Substitutions in a helical minibinder against an Lcl C-terminal domain

The binder covered a surface of strands and neighbouring loops, rich in aromatic side chains and bordered by a helix, on an Lcl C-terminal domain-containing protein from Thioalkalivibrio. All structures and binding outcomes described here were predicted, and none was checked by experiment.

Target sequence: MKRLIAGVALLLAAPLMASADPGDSRYEPIAEGAVIHDHQTGLQWMRCSLGQSWTGQSCSGRADRFTWDQARDLNTEFAGKDGWRLPTMDELQTLVEYRMFNPAIDPTAFPETPPSNFWSSSEAAYDAYYAWSVHFANGFSNWRHKRQRFEARLVRDPE

Starting binder sequence: MLEDLIESIEQLILEVEKVEKSPDKKSPKSIKIIKEIKKQAEQIERQAKQVLREFGEEIEEEE

In silico complex, binder last:
Amino acid sequence: MKRLIAGVALLLAAPLMASADPGDSRYEPIAEGAVIHDHQTGLQWMRCSLGQSWTGQSCSGRADRFTWDQARDLNTEFAGKDGWRLPTMDELQTLVEYRMFNPAIDPTAFPETPPSNFWSSSEAAYDAYYAWSVHFANGFSNWRHKRQRFEARLVRDPE
Amino acid sequence: MLEDLIESIEQLILEVEKVEKSPDKKSPKSIKIIKEIKKQAEQIERQAKQVLREFGEEIEEEE
């Protein structure tokens, strides 16, 4: 009787440990870099402030400014995707990087972000003439009169 | 710096006064304003920490 002792215990599923864990990369560029997928929230963002242009490397040009009503009416297709809208205050606040200032946002994921007020879709409960904005110089939120002109960054839910 | 903090506090005061003057302080509008007051108060704490850091004070970053 022959006994074959094959002690081969080397069936390591190392691929499972290398299975895509993008946890170190919160912001993933998609759509040739023009869109940012935020893995922390599941939201997708226009990489540039509205009115700037994605060059393949950065955001060029001046961001446009809108009254709140103009910003709320923004509805466009971009990068072969639809459903772009003004973010809520809670959504917009997720982009704030409190360890940064002037601007208080990740400069690699969102280059050339103006250090200024950006509109949210959230109305101020205080008074219907006001809506919330986030100031990206410092990341602070305040309600502002809807007739003021501020920048916008649009967001979408992924399909 | 202090100017941003002052503005946030002024907005908070206006919100509190709005609720105080309301004929129904438990209305849905008043409750929504109180929720905004809560968020603003949390931000004021962060703003004050920022001011202290800029004045050269070391603040523990625990939250």
């Amino acid at each position: 009787m022959k006994r074959l002792i094959a002690g081969v215990a080397l069936l390591l599923a190392a691929p499972l440990m290398a299975s895509a864990d993008p946890g170190d990369s919160r912001y993933e560029p998609i759509a040739e870099g023009a869109v940012i997928h935020d893995h922390q929230t599941g939201l997708q963002w226009m990489r540039c402030s509205l009115g700037q242009s994605w060059t393949g490397q950065s955001c060029s040009g001046r961001a446009d400014r809108f009254t709140w009503d103009q910003a709320r009416d923004l509805n466009t297709e971009f990068a072969g995707k639809d459903g772009w809208r003004l973010p809520t205050m809670d959504e917009l606040q997720t982009l704030v990087e409190y360890r940064m200032f002037n601007p208080a946002i990740d400069p690699t994921a969102f280059p050339e972000t103006p250090p200024s007020n950006f509109w949210s879709s959230s109305e101020a409960a205080y008074d219907a003439y006001y809506a919330w904005s986030v100031h990206f110089a410092n990341g602070f939120s305040n309600w502002r009169h809807k007739r003021q002109r501020f920048e916008a960054r649009l967001v979408r839910d992924p399909e | 710096m202090l100017e941003d903090l002052i503005e946030s506090i002024e907005q908070l005061i206006l919100e509190v006064e709005k609720v105080e003057k309301s004929p129904d302080k438990k209305s849905p509008k008043s409750i929504k304003i109180i929720k905004e007051i809560k968020k603003q108060a949390e931000q004021i704490e962060r703003q004050a920490k920022q001011v202290l850091r800029e004045f050269g004070e070391e603040i523990e970053e625990e939250e």

The binder's first helix ran past the target's N138, F140, N142, W143 and R144 to loop residue Y126. Its second helix faced the target's A125, W132, F140 and S141, with D90 and Y98 at the edge. Each mutant was made from the best design so far, the incumbent, and compared with it.

D4L+K29R was predicted to weaken binding greatly. The binder's D4, in the first helix, had hydrogen bonded to the target's N138 and rested on F140, while K29, in the second helix, only grazed the target. Leucine cannot make that side-chain bond, which may have mattered, but the mutant could not be placed reliably on the target, so the cause stayed uncertain.

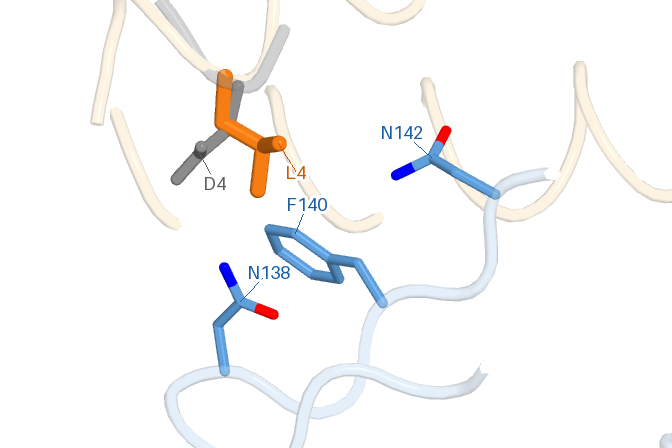
D4L near the target's N138, F140 and N142, with the mutant laid onto the earlier pose, the old side chain gray, the new one orange and target residues blue. Each close-up shows one of several predicted models, with close polar atoms joined by dashes; the text follows the consensus of the predictions, so the two can differ.

For E15V+I33M, the prediction was weaker binding. In the first helix, V15 still touched the target's Y126 and W143 but lacked the glutamate's hydrogen bond to W143. M33, in the second helix, kept the isoleucine's contacts with the target's A125 and Y126. The binder's second helix gained contacts with the target tryptophans, while its L14 came away from Y126 and W143, suggesting an unfavourable shift in how the helices sat.

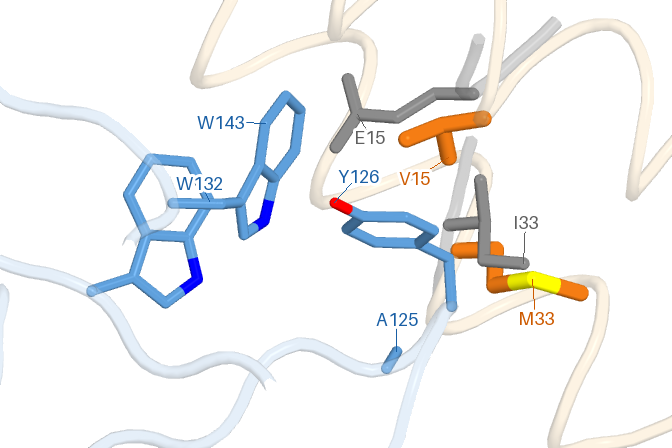
E15V+I33M with the target's A125, Y126, W132 and W143.

E15H+K39L also lowered predicted binding. H15 stayed against the target's Y126 and W143 without the hydrogen bond, and the uncharged L39 gave up the second helix's salt bridge to the target's D90. The binder's S8 and Q11 lost hydrogen bonds too. These polar losses offered a plausible explanation, though neither substitution could be blamed alone.

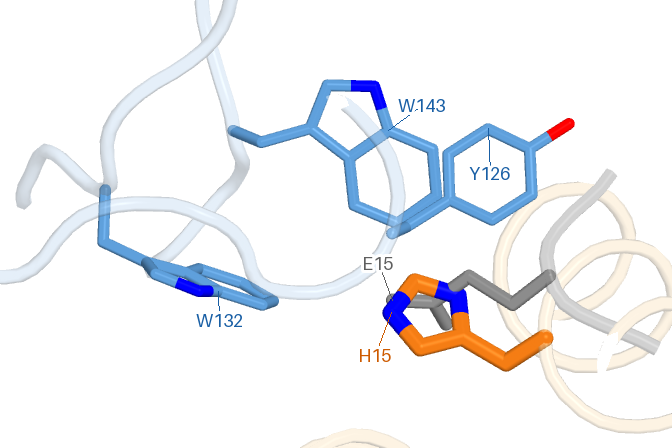
E15H beside the target's Y126, W132 and W143.

E17K+K26R was predicted to strengthen binding and became the incumbent. Binder position 17 lay in the first helix and position 26 in the connecting loop, and neither had a lasting contact with the target before or after. The contacts did not explain the gain.

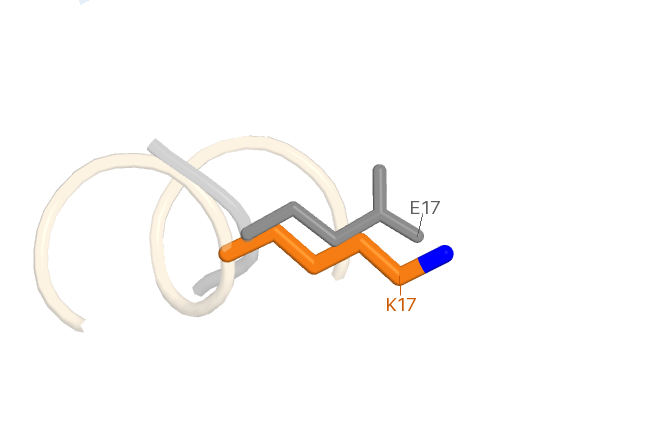
E17K, with no target residue near enough to be drawn.

Q40K left predicted binding about the same and was not kept. Like the glutamine, this second-helix lysine lay against the target's W132, and it added hydrogen bonds to N142 and the backbone of S141. The binder's D4 meanwhile left the target's F140. Extra hydrogen bonds need not bring a net gain, since polar groups must shed water to form them.

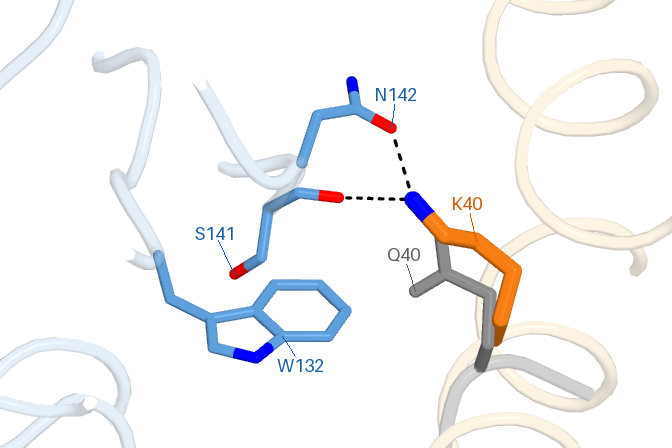
Q40K among the target's W132, S141 and N142.

With E15M, predicted binding strengthened, and this mutant took over as incumbent. Methionine gave up the glutamate's hydrogen bond to the target's W143 but reached W132 as well as Y126 and W143. The binder's Q11 gained a hydrogen bond to W143, although D4 lost its packing against F140. A long, flexible, nonpolar side chain probably suited this aromatic cluster better than a charged one. The earlier valine and histidine, each accompanied by another substitution, had not reached W132.

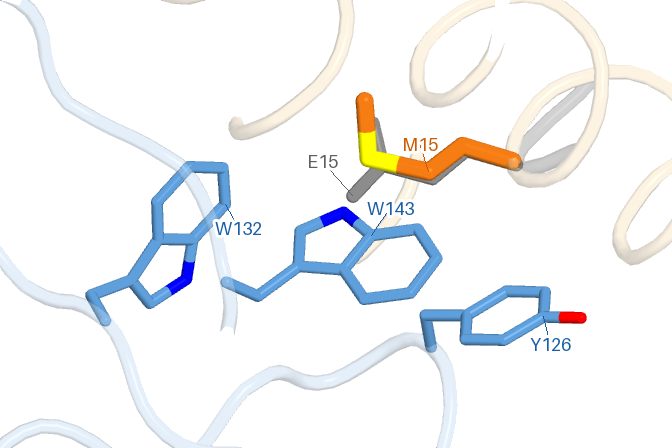
E15M with the target's Y126, W132 and W143.

A large drop in predicted binding followed Q40R+Q43S. R40 kept the contact with the target's W132 and the hydrogen bond to N142 that Q40 made in this incumbent, and added a bond to the S141 backbone. One turn along the helix, Q43 had lain against the target's F140 and S141 and bonded to that same backbone, whereas the short serine hardly reached S141. Since lysine had been tolerated at binder position 40, losing Q43 seemed the likelier cause, though the bulkier arginine may have contributed.

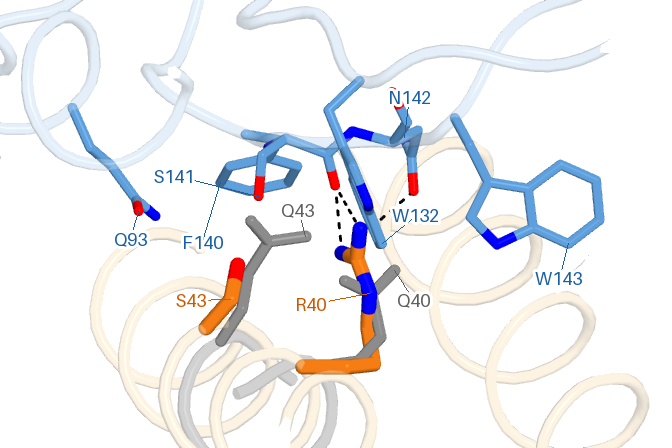
Q40R+Q43S near the target's W132, F140, S141 and N142.

E36Q+Q43S was expected to bind more weakly than the incumbent. The binder's E36, in the second helix, had packed against the target's A125 and W132, hydrogen bonding to the backbone of the first and to the second. Glutamine preserved all this and added a bond to the target's E123 backbone. S43 again fell short of the glutamine's contacts, which added to the suspicion against it, but removing the charge at position 36 could also have had a cost.

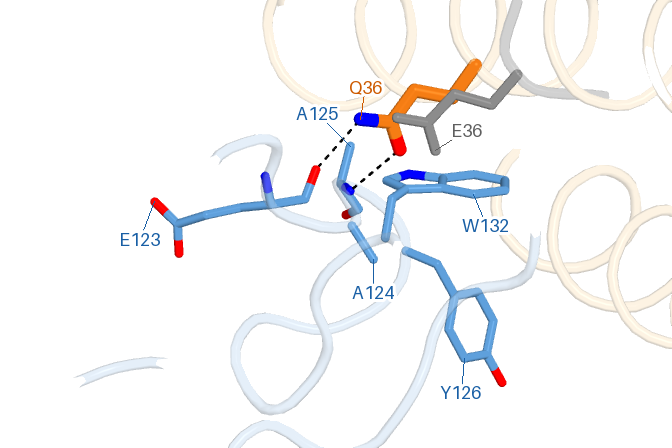
E36Q beside the target's E123, A125 and W132.

D4E+E36K sharply weakened predicted binding. No dependable bound arrangement emerged, so the new contacts were unknown. Glutamate lengthened the binder side chain that had bonded to the target's N138, and lysine reversed the charge at position 36. Lysine cannot accept hydrogen bonds from the target's backbone and W132 as glutamate can, making it the more obvious suspect.

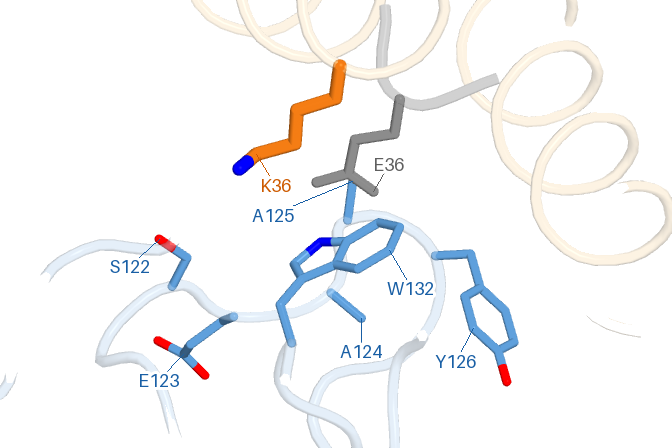
E36K near the target's E123, A124, A125 and W132.

Binding was predicted to weaken with S8A+L14I, both in the first helix. A8 exchanged the serine's hydrogen bond to the target's N142 for contact with F140, and I14 still met Y126 and W143. Elsewhere, the binder's Q11 lost a bond to W143, M15 left Y126, and Q40 lost its bond to N142. The missing hydroxyl or isoleucine's branching near the backbone may have disturbed these neighbours.

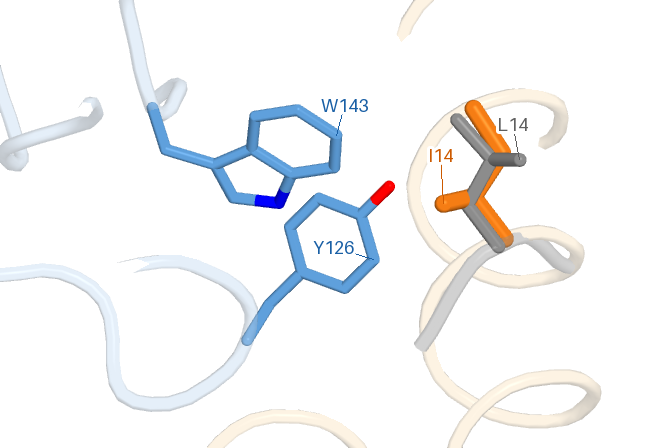
L14I against the target's Y126 and W143.

Q11K+K32H made little difference to predicted binding and was set aside. In the first helix, K11 retained the packing against the target's N142 and W143 and the bond to the W143 backbone, but lost the other bond to W143 and brought a positive charge near R144. H32, in the second helix, touched the target's A125 as lysine had. The retained contacts may have been enough, even though the binder's S8, L14 and Q40 also lost interactions.

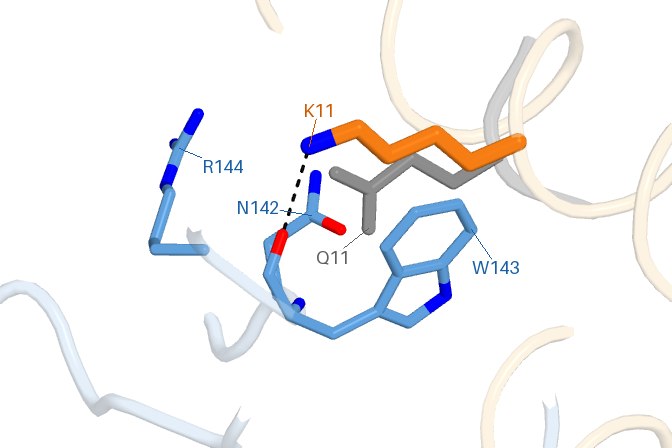
Q11K near the target's N142, W143 and R144.

I13E+Q40M improved predicted binding and was carried forward as the incumbent. Binder position 13, in the first helix, stayed clear of the target with either residue. M40 kept the packing against the target's W132 but dropped the hydrogen bond to N142, which now bonded to the binder's Q11 and no longer to S8. A nonpolar neighbour may have suited the tryptophan better than glutamine or lysine did, but an indirect contribution from I13E could not be excluded.

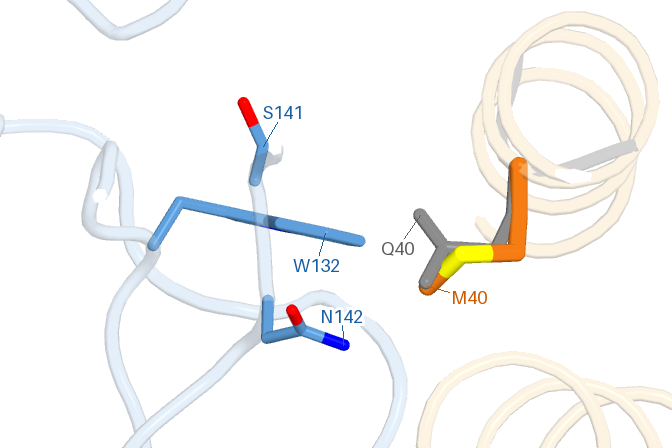
Q40M with the target's W132, S141 and N142.

The prediction for K29M+K32F was much weaker binding. Early in the second helix, M29 gained contact with the target's A125, but F32 lost the lysine's contact there. The binder's M15 and I33 both came away from the target's Y126, although K18 gained a bond to its backbone. Histidine had held on at position 32, so a ring was not in itself the problem; the more hydrophobic pair may have altered the fit against the target loop.

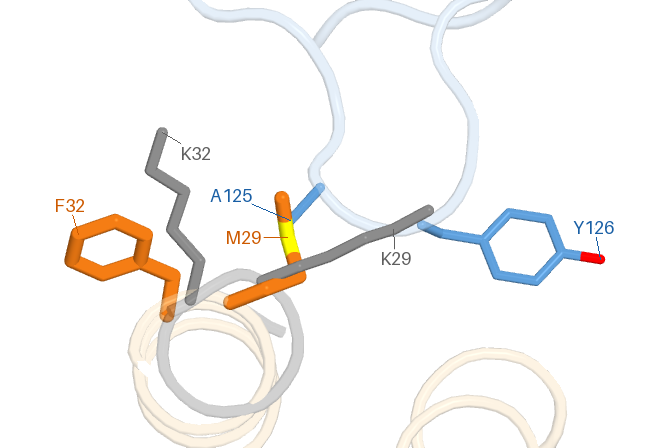
K29M+K32F beside the target's A125 and Y126.

E62D had no appreciable effect on predicted binding, and the incumbent stood. This residue in the binder's tail kept its charge and made no sustained target contact in either form.

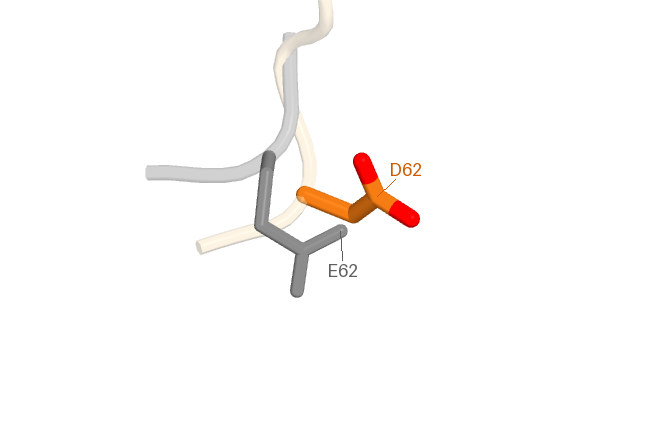
E62D, with no target residue within drawing range.

S8H+L14K was predicted to weaken binding. Where S8 now only brushed the target's N142, H8 packed against F140 and N142 and hydrogen bonded to N142 and the S141 backbone. K14 still lay against the target's Y126 and W143, but the binder's Q11 lost a bond to W143 and M15 lost W132. Placing a charge among the aromatic rings may have outweighed the histidine's new contacts.

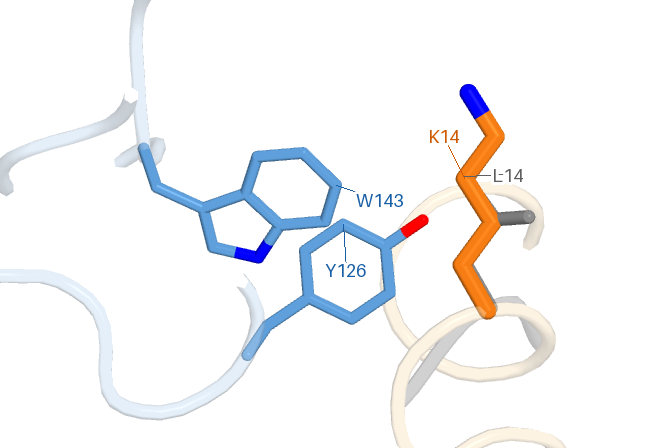
L14K next to the target's Y126 and W143.

E36L, on its own, caused a large loss of predicted binding. Leucine could not hydrogen bond to the target's A125 backbone or W132, and only skimmed M89, Y126 and W132. The binder's K32 and I33 also lost A125, and L14 lost Y126. This suggested that the glutamate anchored the target loop against the binder, consistent with glutamine having kept those bonds and the lysine mutant having fared poorly.

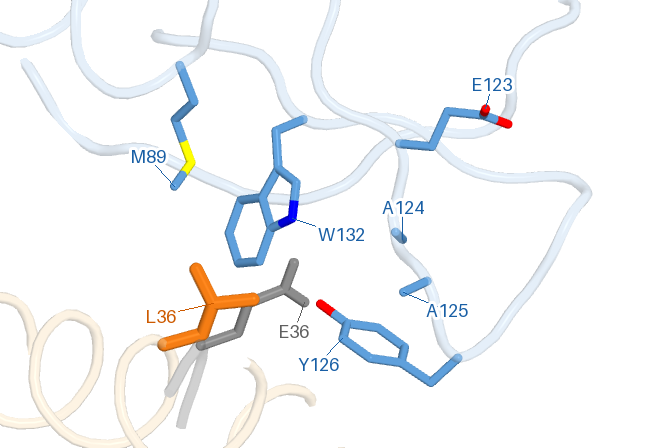
E36L among the target's A125, Y126 and W132.

Q11T+I33K was likewise predicted to weaken binding severely. The shorter T11 kept its packing and the bond to the target's N142 but lost all hydrogen bonding to W143, including the backbone bond that lysine had preserved. K33 still touched the target's A125 and Y126 but put a charge at a nonpolar contact, and the binder's L14 left Y126. Either substitution could have been responsible.

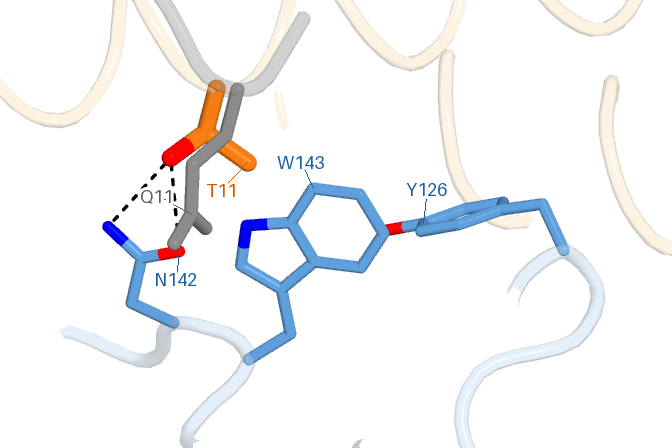
Q11T with the target's Y126, N142 and W143.

The best design overall carried I13E+E15M+E17K+K26R+Q40M. It was predicted to bind far more strongly than the starting design, with a confidently modelled interface.

Final binder sequence: MLEDLIESIEQLELMVKKVEKSPDKRSPKSIKIIKEIKKMAEQIERQAKQVLREFGEEIEEEE

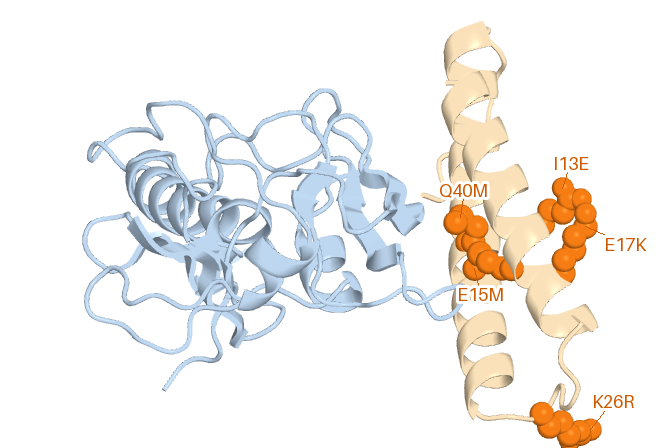
The final complex, with the target pale blue, the binder pale orange and the side chains that differ from the start shown as orange spheres.

The predictions favoured nonpolar binder side chains against the target's Y126, W132 and W143, held in place by well-positioned polar groups. The clearest evidence, from single substitutions, was for methionine at binder position 15 to span those rings and glutamate at 36 to bond to the target's A125 backbone and W132. Paired substitutions gave more tentative support to the binder's L14, I33 and M40 for packing, and to long hydrogen-bonding side chains at 11 and 43 that reached the target's W143 and S141 backbones. At the rim, they favoured keeping the binder's D4 by the target's N138, K32 by A125 and K39 by D90.

The predictions argued most directly against leucine at binder position 36. With less certainty, they disfavoured lysine at 14, 33 or 36, short side chains at 11 or 43, and a hydrophobic pair at 29 and 32. Additional hydrogen bonds were no guarantee of stronger predicted binding, and mutants that loosened the packing around the target's Y126 consistently fared worse.